# A minibinder on the exposed strand of a LytTR-type domain: sixteen residues of context, one mutation set at a time

The target was the HTH LytTR-type domain-containing protein from *Arcticibacterium luteifluviistationis*; LytTR domains are known as bacterial DNA-binding modules. Structures and outcomes here were all computed: each verdict is a prediction model's opinion of the interface, and nothing was measured at the bench.

Target sequence: MKILNQPKFLNQTEPSMISHLQASSNYTVLTMKNGKKLISAYHLKTFEILFSDEDFIRINRANLVNSSFIKRTVLSDHGIYIQLKNKEEILIPRRRKAMLQEKYPNLFTTSQTTL

Starting binder, a 77-residue minibinder: QSEEEKEFLKILRKDFYGMLKVIEKNYISKLSKSVVKKIEKLIDKGKVKKVMKYFNKQGFEVIPKADPPMLEELINQ

Modelled complex:
């Protein structure tokens, strides 16, 4: 039986160690829990598929986020964004809110922060 | 060792300066011209592991792309 080929880094790296992934030009930049950055030639969509059984959320075109590293969802006069545990902020586009709320209802049920 | 490294070498020869832009965007300072020239020579010689070593000195680990047939088939489903 032949094992599905995947990037070698995934053989030795737990997805739980990844904070979030960002599309940047033709590359994907992975930010690890410890703050280190990795640069991959795989597109963000490839990681979205590879991690489909993991707790990652595609927030927008450029950002795939480990849900375990989301500190809170913030509602403000200027929009809705995800605040990560390392204080990075990721905008939730208005057009994606309804789909994200339907697919990930827990993302929005605890957000009572007022700015 | 070789399939991921072969694919990475193809990417470096095709898009080295594009990859540099991504590295420099995520790092406070640019790589010096002398380091960039050394990396270019290593790319010309096909010395992929040495190129990866220079990127690692800048705090980046570069993940070579591989297109295994089963992964591509899965994506297209």
């Amino acid at each position: 039986m032949k094992i599905l080929n995947q990037p070698k880094f995934l053989n030795q790296t737990e997805p739980s160690m990844i904070s979030h992934l960002q599309a940047s030009s033709n590359y994907t930049v992975l930010t690890m829990k410890n703050g280190k950055k990795l640069i991959s030639a795989y597109h963000l969509k490839t990681f979205e598929i590879l991690f489909s059984d993991e707790d990652f959320i595609r927030i927008n075109r450029a950002n795939l986020v480990n849900s375990s590293f989301i500190k809170r969802t913030v509602l403000s006069d200027h929009g809705i964004y995800i605040q990560l545990k390392n204080k990075e902020e990721i905008l939730i586009p208005r057009r994606r809110k309804a789909m994200l709320q339907e697919k990930y209802p827990n993302l929005f049920t605890t957000s009572q922060t007022t700015l | 060792q070789s399939e991921e490294e072969k694919e990475f070498l193809k990417i470096l020869r095709k898009d080295f300066y594009g990859m540099l832009k991504v590295i420099e965007k995520n790092y406070i300072s640019k790589l010096s011209k002398s380091v960039v020239k050394k990396i270019e020579k290593l790319i010309d010689k096909g010395k992929v592991k040495k190129v990866m070593k220079y990127f690692n000195k800048q705090g980046f680990e570069v993940i070579p792309k591989a297109d295994p047939p089963m992964l591509e088939e899965l994506i297209n489903q």

The chemical problem was a mixed surface. The target's strand from Lys36 to Ala41 offered backbone groups for pairing, positive charge at Lys36 and Lys37, and greasy side chains at Leu38 and Ile39, with Phe9, Tyr27 and Tyr42 nearby. The binder laid its own strand (around Phe60 to Ile63) along this one and its first helix across Tyr27. It had to cover the grease, answer the charge and keep the strands paired. Each variant below was compared with the baseline, the best design at that point.

## Valine in place of Ile63

Grafting valine in place of Ile63 onto the baseline was predicted to leave its grip on the target about unchanged, so the baseline stayed as it was. Ile63 sat on the binder's strand, against the target's Phe9, Leu38 and Ser40, with backbone hydrogen bonds to Ile39 and Ala41. Valine kept Phe9, Ser40 and the Ile39 pairing but lost the rest. Valine is also greasy and only slightly smaller, which may be why the loss cost so little.

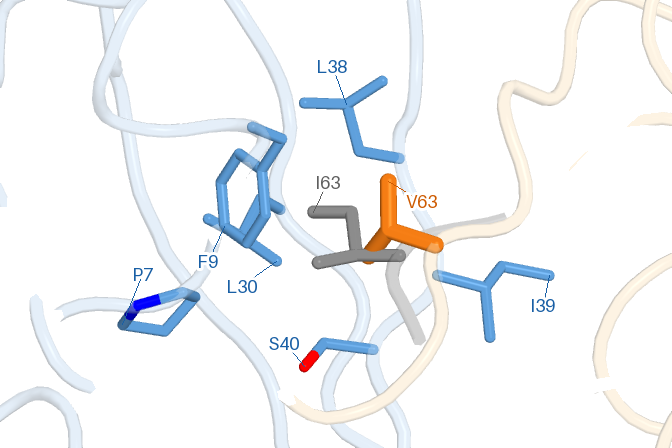
Close-up of valine (orange) in place of Ile63 (gray), with target residues including Phe9, Leu38 and Ser40 in blue. The close-ups each come from a single predicted structure, whose polar contacts are dashed; the text follows the consensus of the predictions, so the two can differ.

## Phenylalanine in place of Pro64

Predicted binding to the target after phenylalanine replaced Pro64 was, tentatively, much improved, and this variant became the new baseline. Position 64 was in the loop just after the strand. Proline had only grazed the target's Tyr42, and phenylalanine only grazed Ala41 and Tyr42. The binder also shifted: Met19 on helix 1 gained contact with Ile39 and Ser40, while Glu4 lost Lys8. The larger aromatic side chain may have favored the new placement, but its own contacts don't explain so large a gain.

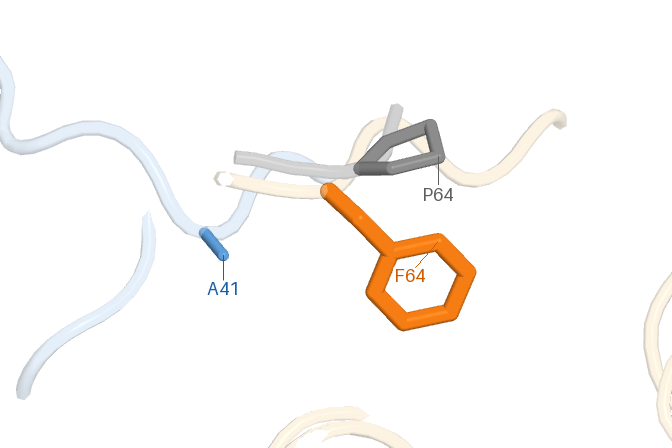
Close-up of phenylalanine in place of Pro64, near the target's Ala41.

## Glutamine in place of Glu61

Following the swap of Glu61 for glutamine, predicted binding to the target was greatly reduced, and the mutation was dropped. Glu61, on the binder's strand, had formed a salt bridge with the target's Lys36 and backbone hydrogen bonds with Lys37 and Ile39. Glutamine kept the backbone bonds but not the salt bridge. It is nearly the same size but uncharged, so the lost charge pairing is the likely reason.

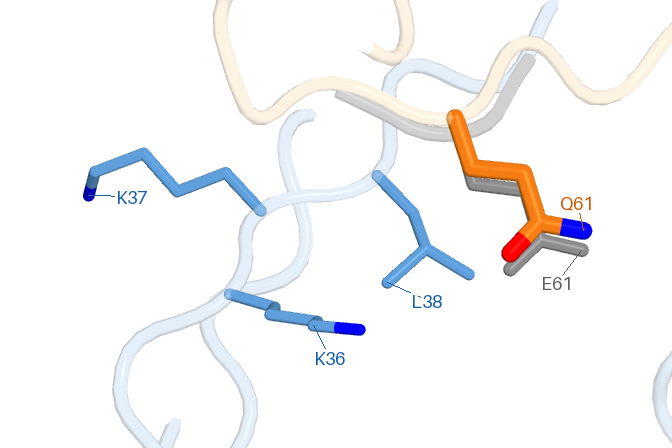
Close-up of glutamine in place of Glu61, with the target's Lys36, Lys37 and Leu38.

## Alanine for Ile23, tyrosine for Gly59, leucine for Ile63, glutamate for Lys65

After these four mutations together, the binder was predicted to bind much more loosely, so the baseline stood. Position 23, on helix 1, only grazed Ile39 before and after. Tyrosine at 59 lost a backbone hydrogen bond with the target's Lys37, and leucine at 63 lost contact with Leu38 and Tyr42. Glutamate at 65 gained a hydrogen bond to the backbone of Lys8 but lost Ala41. The pose moved, and Met19 let go of Ile39, Ser40 and Ala41. Tyrosine's bulk in place of glycine may have disturbed the strand pairing, though the group can't be separated.

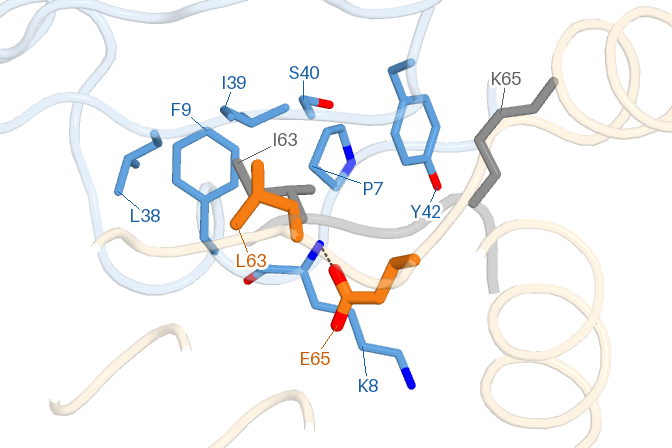
Close-up of leucine in place of Ile63 and glutamate in place of Lys65, with target residues including Lys8, Phe9, Ser40 and Tyr42.

## Arginine for Tyr27, tyrosine for Gly59, alanine for Glu61, leucine for Phe64

The predicted binding outcome for this quartet, with the baseline as the point of comparison, was a loss, and none of it was kept. The binder's Tyr27, in the loop after helix 1, had packed against the target's Val29 and Lys37; arginine made no steady contact. Alanine at 61 gave up the salt bridge with Lys36, and leucine at 64 still only grazed the target. Met19 again lost its contacts with Ile39, Ser40 and Ala41. Arginine facing a lysine-bearing patch is a plausible charge mismatch, but no single mutation can be blamed.

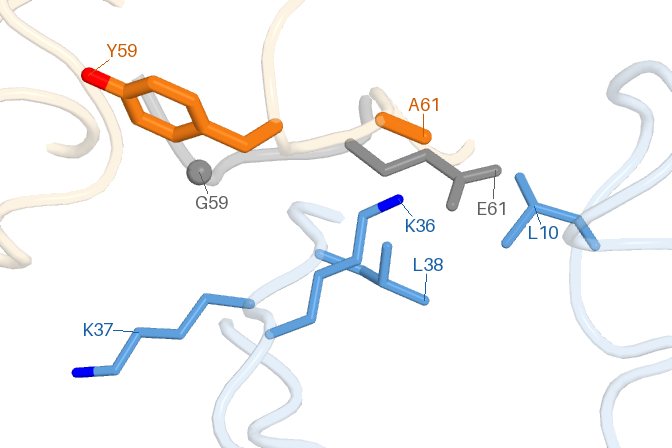
Close-up of alanine in place of Glu61 and tyrosine in place of Gly59, with the target's Leu10, Lys36, Lys37 and Leu38.

## Leucine for Ile23, methionine for Tyr27, arginine for Lys30, leucine for Ile63

Relative to the baseline, this set seemed, in the model's view, to strongly disfavor complex formation with the target, and it was discarded. Methionine at binder position 27 lost the contacts with Val29 and Lys37. Position 30 touched nothing steadily either way. Leucine at 63 kept Phe9, Leu38 and Ser40 but lost Tyr42 and one backbone bond. The pose shifted, and Met19 lost three neighbors. Losing the aromatic ring at 27 may have contributed.

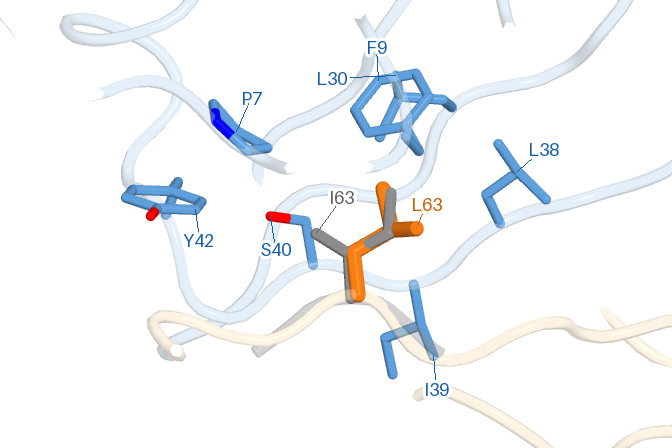
Close-up of leucine in place of Ile63, with target residues including Phe9, Leu38, Ser40 and Tyr42.

## Tyrosine for Asp15, leucine for Met19, isoleucine for Glu61, tryptophan for Val62

Grafting these four mutations onto the baseline was predicted to loosen its grip on the target severely, so they went no further. Asp15, on helix 1, had hydrogen-bonded to the target's Tyr27, and Met19 had covered Tyr27, Ile39, Ser40 and Ala41. Val62 had just grazed Ile39. The variant's placement was too uncertain to read new contacts from. Isoleucine can't make the salt bridge that Glu61 had with Lys36, which probably hurt.

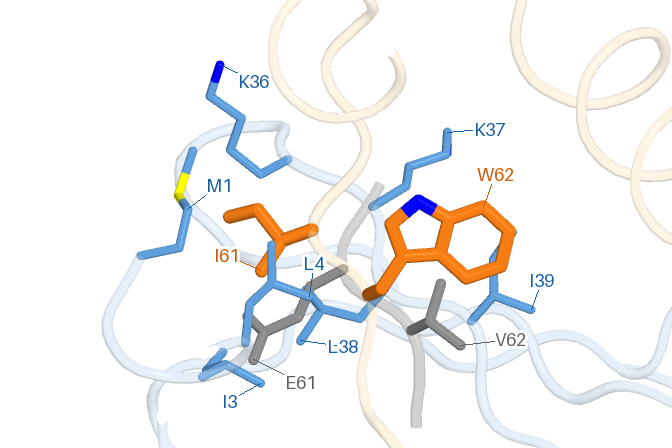
Close-up of isoleucine in place of Glu61 and tryptophan in place of Val62, with target residues including Lys36, Lys37, Leu38 and Ile39.

## Asparagine for Asp15, phenylalanine for Met19, asparagine for Gly59, arginine for Lys65

Predicted binding to the target after these changes was, tentatively, much reduced, and the baseline was retained. The old side chains had held Tyr27 (Asp15), the Tyr27 to Ala41 patch (Met19), and Ala41 and Tyr42 (Lys65), while Gly59 paired with Lys37 through its backbone. No trustworthy pose emerged to show what replaced them. Phenylalanine is bulkier and stiffer than methionine, so it may have fitted that patch poorly.

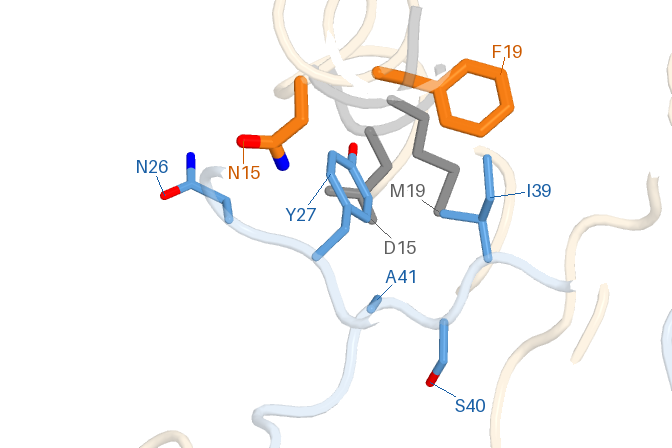
Close-up of phenylalanine in place of Met19 and asparagine in place of Asp15, with target residues including Tyr27, Ile39, Ser40 and Ala41.

## Leucine for Gly18, histidine for Phe55, threonine for Val62, tyrosine for Phe64

Following this combination, predicted binding to the target was greatly reduced, and it was set aside. All four original residues had only light contact: Gly18 with the target's Tyr27, Phe55 (helix 3) and Val62 with Ile39, and Phe64 with Ala41 and Tyr42. The new contacts couldn't be modelled reliably. Histidine and threonine are more polar than what they replaced, which may have suited greasy Ile39 less well.

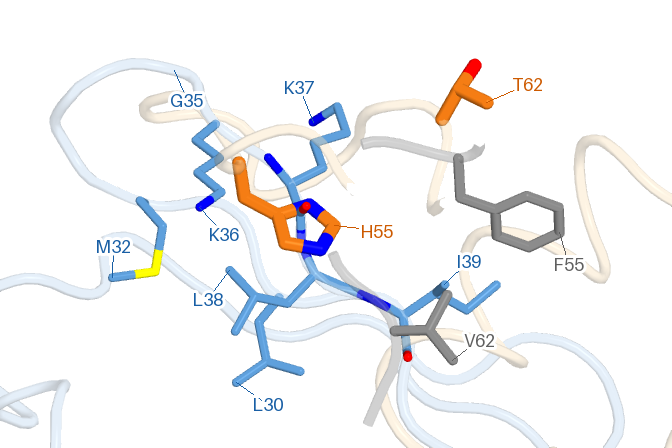
Close-up of histidine in place of Phe55 and threonine in place of Val62, the variant laid onto the earlier design's pose, with target residues including Lys37, Leu38 and Ile39.

## Alanine in place of Val62

After alanine replaced Val62, the binder was predicted to bind much more loosely, so valine stayed. Both side chains only grazed the target's Ile39, yet the pose shifted: Met19 lost Ile39, Ser40 and Ala41, while Leu71 and Ile75 on helix 4 found new neighbors. Alanine is smaller and fills less space, which may have let the binder settle differently.

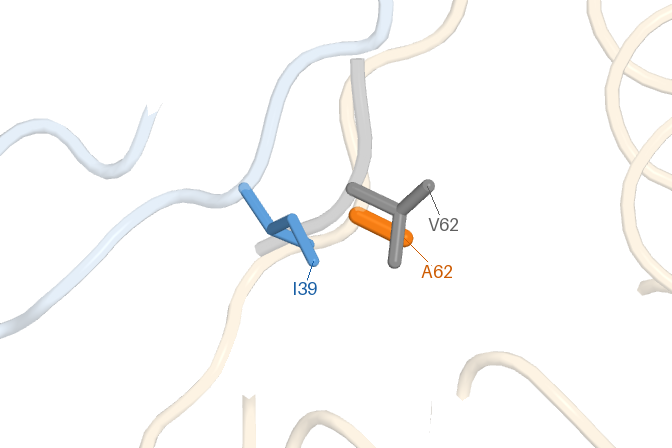
Close-up of alanine in place of Val62, with the target's Ile39.

## Glutamate in place of Tyr54

The predicted binding outcome for glutamate in place of Tyr54, with the baseline as the point of comparison, was a gain, and glutamate was carried forward. Position 54, on helix 3, had no steady contact with the target before or after. The contacts therefore don't explain the result.

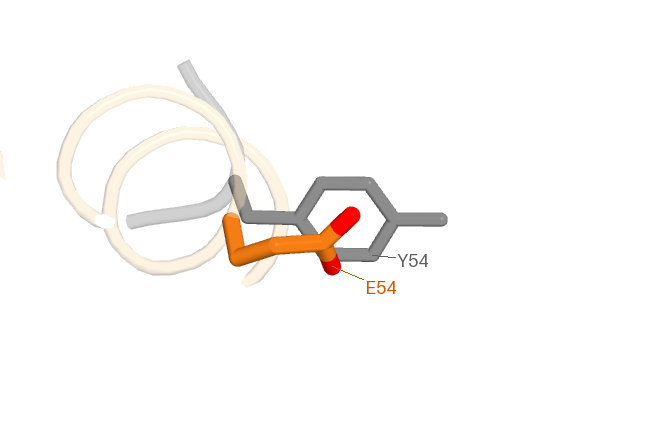
Close-up of glutamate in place of Tyr54, with no target residue close enough to be drawn.

## Lysine in place of Ile63

Relative to the baseline, lysine in place of Ile63 seemed, by prediction, to disfavor complex formation with the target, and isoleucine was kept. Lysine held on to Phe9, Leu38, Ser40 and both backbone bonds but lost Tyr42. Elsewhere, Glu72 on helix 4 lost its salt bridge with the target's Lys8. A charged side chain is a poor match for a greasy pocket, the likeliest reason for the loss.

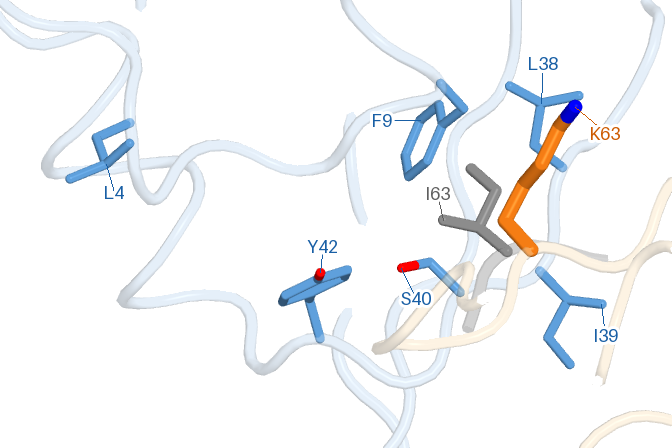
Close-up of lysine in place of Ile63, with target residues including Leu4, Phe9, Leu38 and Tyr42.

## Threonine in place of Ser2

Grafting threonine in place of Ser2 onto the baseline was predicted to leave its grip on the target about unchanged, and serine stayed. This residue, near the binder's start, had no steady target contact in either form. A small polar residue had replaced another away from the interface, so little change was unsurprising.

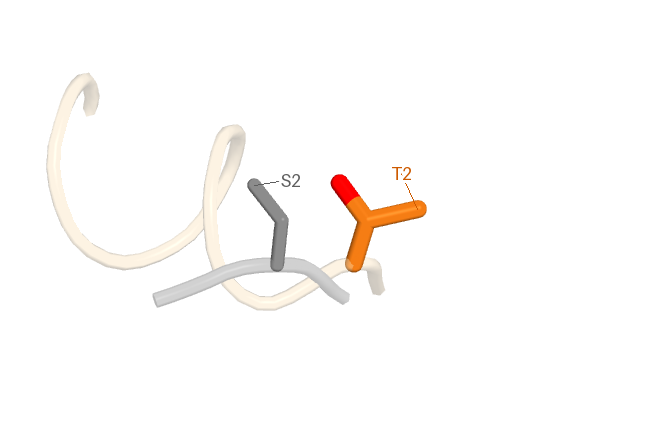
Close-up of threonine in place of Ser2, with no target residue close enough to be drawn.

## Leucine for Met19, valine for Ile63, valine for Phe64, histidine for Glu72

Predicted binding to the target after these four mutations was, tentatively, much reduced, and they were rejected. Leucine at 19 kept only Tyr27 of methionine's four neighbors. Valine at 63 lost Ser40, Tyr42 and a backbone bond, and valine at 64 lost even the light contact there. Histidine made no steady contact where Glu72 had bridged to Lys8. The shorter side chains may have left the surface less well covered, but the shares can't be divided.

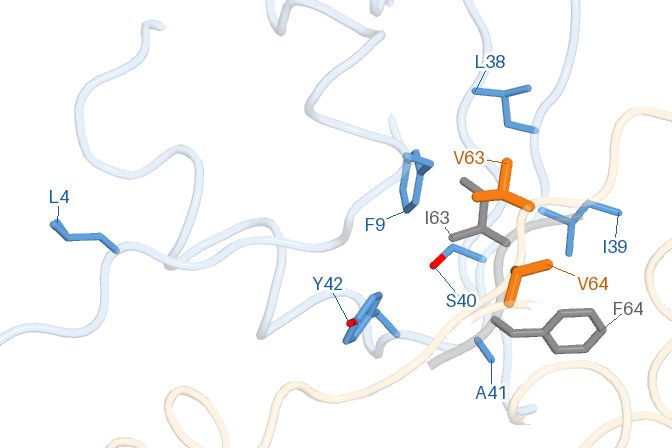
Close-up of valine in place of Ile63 and valine in place of Phe64, with target residues including Phe9, Leu38, Ser40 and Tyr42.

## Leucine for Met19, tryptophan for Tyr27, aspartate for Val62, leucine for Lys65

Following this set, predicted binding to the target was reduced, and the baseline held. The binder took up a different pose. Leucine at 65 now met Phe9, Leu38 and Ser40, and tryptophan at 27 touched Lys37 and Ile39, but leucine at 19 lost Ser40 and Ala41. Aspartate at 62 sat lightly by Lys36 and Leu38. Putting a charge where a greasy valine had been may have worked against the original arrangement.

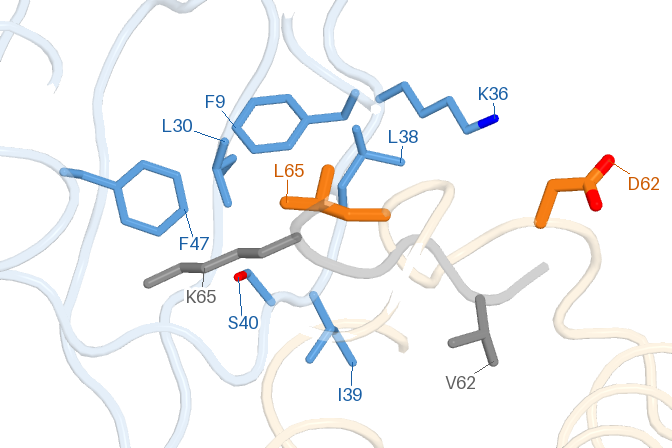
Close-up of leucine in place of Lys65 and aspartate in place of Val62, the old binder laid onto the new pose, with target residues including Phe9, Lys36, Leu38 and Ser40.

## Valine for Ile23, serine for Lys41, leucine for Val62, threonine for Ala66

After these four mutations, the binder was predicted to bind tighter, and all four were adopted. Leucine at 62 packed against the target's Ile39, which valine had only grazed. Valine at 23 still grazed Ile39, and position 41, on helix 2, touched nothing steadily. Threonine at 66 lost a backbone hydrogen bond to Tyr42 and lightly met Asn5. Leucine's larger greasy side chain may have helped at Ile39, though the group was never split.

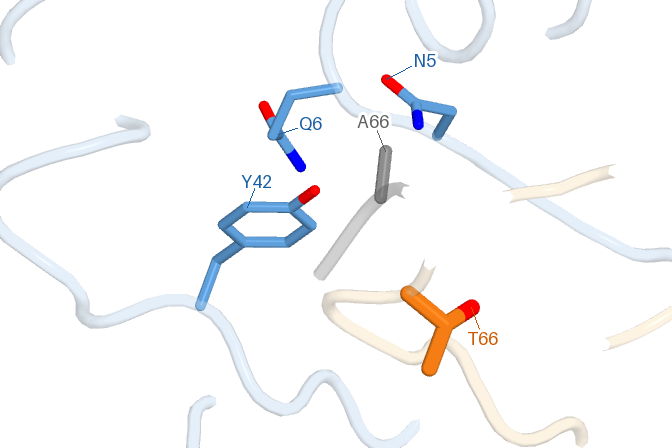
Close-up of threonine in place of Ala66, with the target's Asn5, Gln6 and Tyr42.

## The design that came out on top

The last variant finished as the overall best, predicted to be far better than the start. It carried Val23, Ser41, Glu54, Leu62, Phe64 and Thr66.

Final binder: QSEEEKEFLKILRKDFYGMLKVVEKNYISKLSKSVVKKIESLIDKGKVKKVMKEFNKQGFELIFKTDPPMLEELINQ

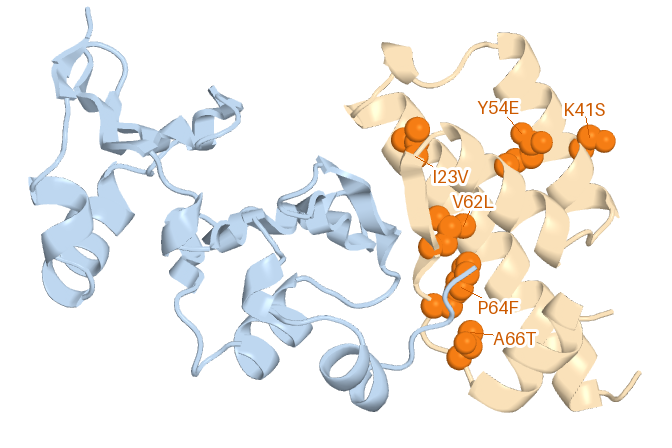
The whole final complex, target in pale blue and binder in pale orange, with the side chains that differ from the start shown as orange spheres.

## What this target wanted from a binder

The predictions favored a strand that paired with the target's Lys36 to Ala41 and carried different chemistry at neighboring positions. Position 61 needed a negative charge for Lys36: glutamine alone was costly, and alanine and isoleucine appeared only in losing groups. Position 62 favored a mid-sized greasy side chain near Ile39. Alanine alone did badly, leucine came in with a winning group, and threonine, aspartate and tryptophan sat in losing ones. Position 63 suited isoleucine. Valine alone was tolerated in the starting design, lysine alone was worse, and leucine appeared only in losing groups. Phenylalanine at 64 brought a large predicted gain for reasons its contacts didn't show.

On helix 1, the predictions favored keeping Asp15 for the target's Tyr27 and the flexible, greasy Met19 for the patch from Tyr27 to Ala41. The same went for an aromatic tyrosine at binder position 27, glycine at 59 and lysine at 65. Replacements at these five were tried only in losing groups, so that advice is provisional.

The things to avoid were losing the charge at 61, shrinking 62 to alanine and putting a charge at 63. Contacts were not the whole story either: glutamate at 54 helped, by prediction, without touching the target.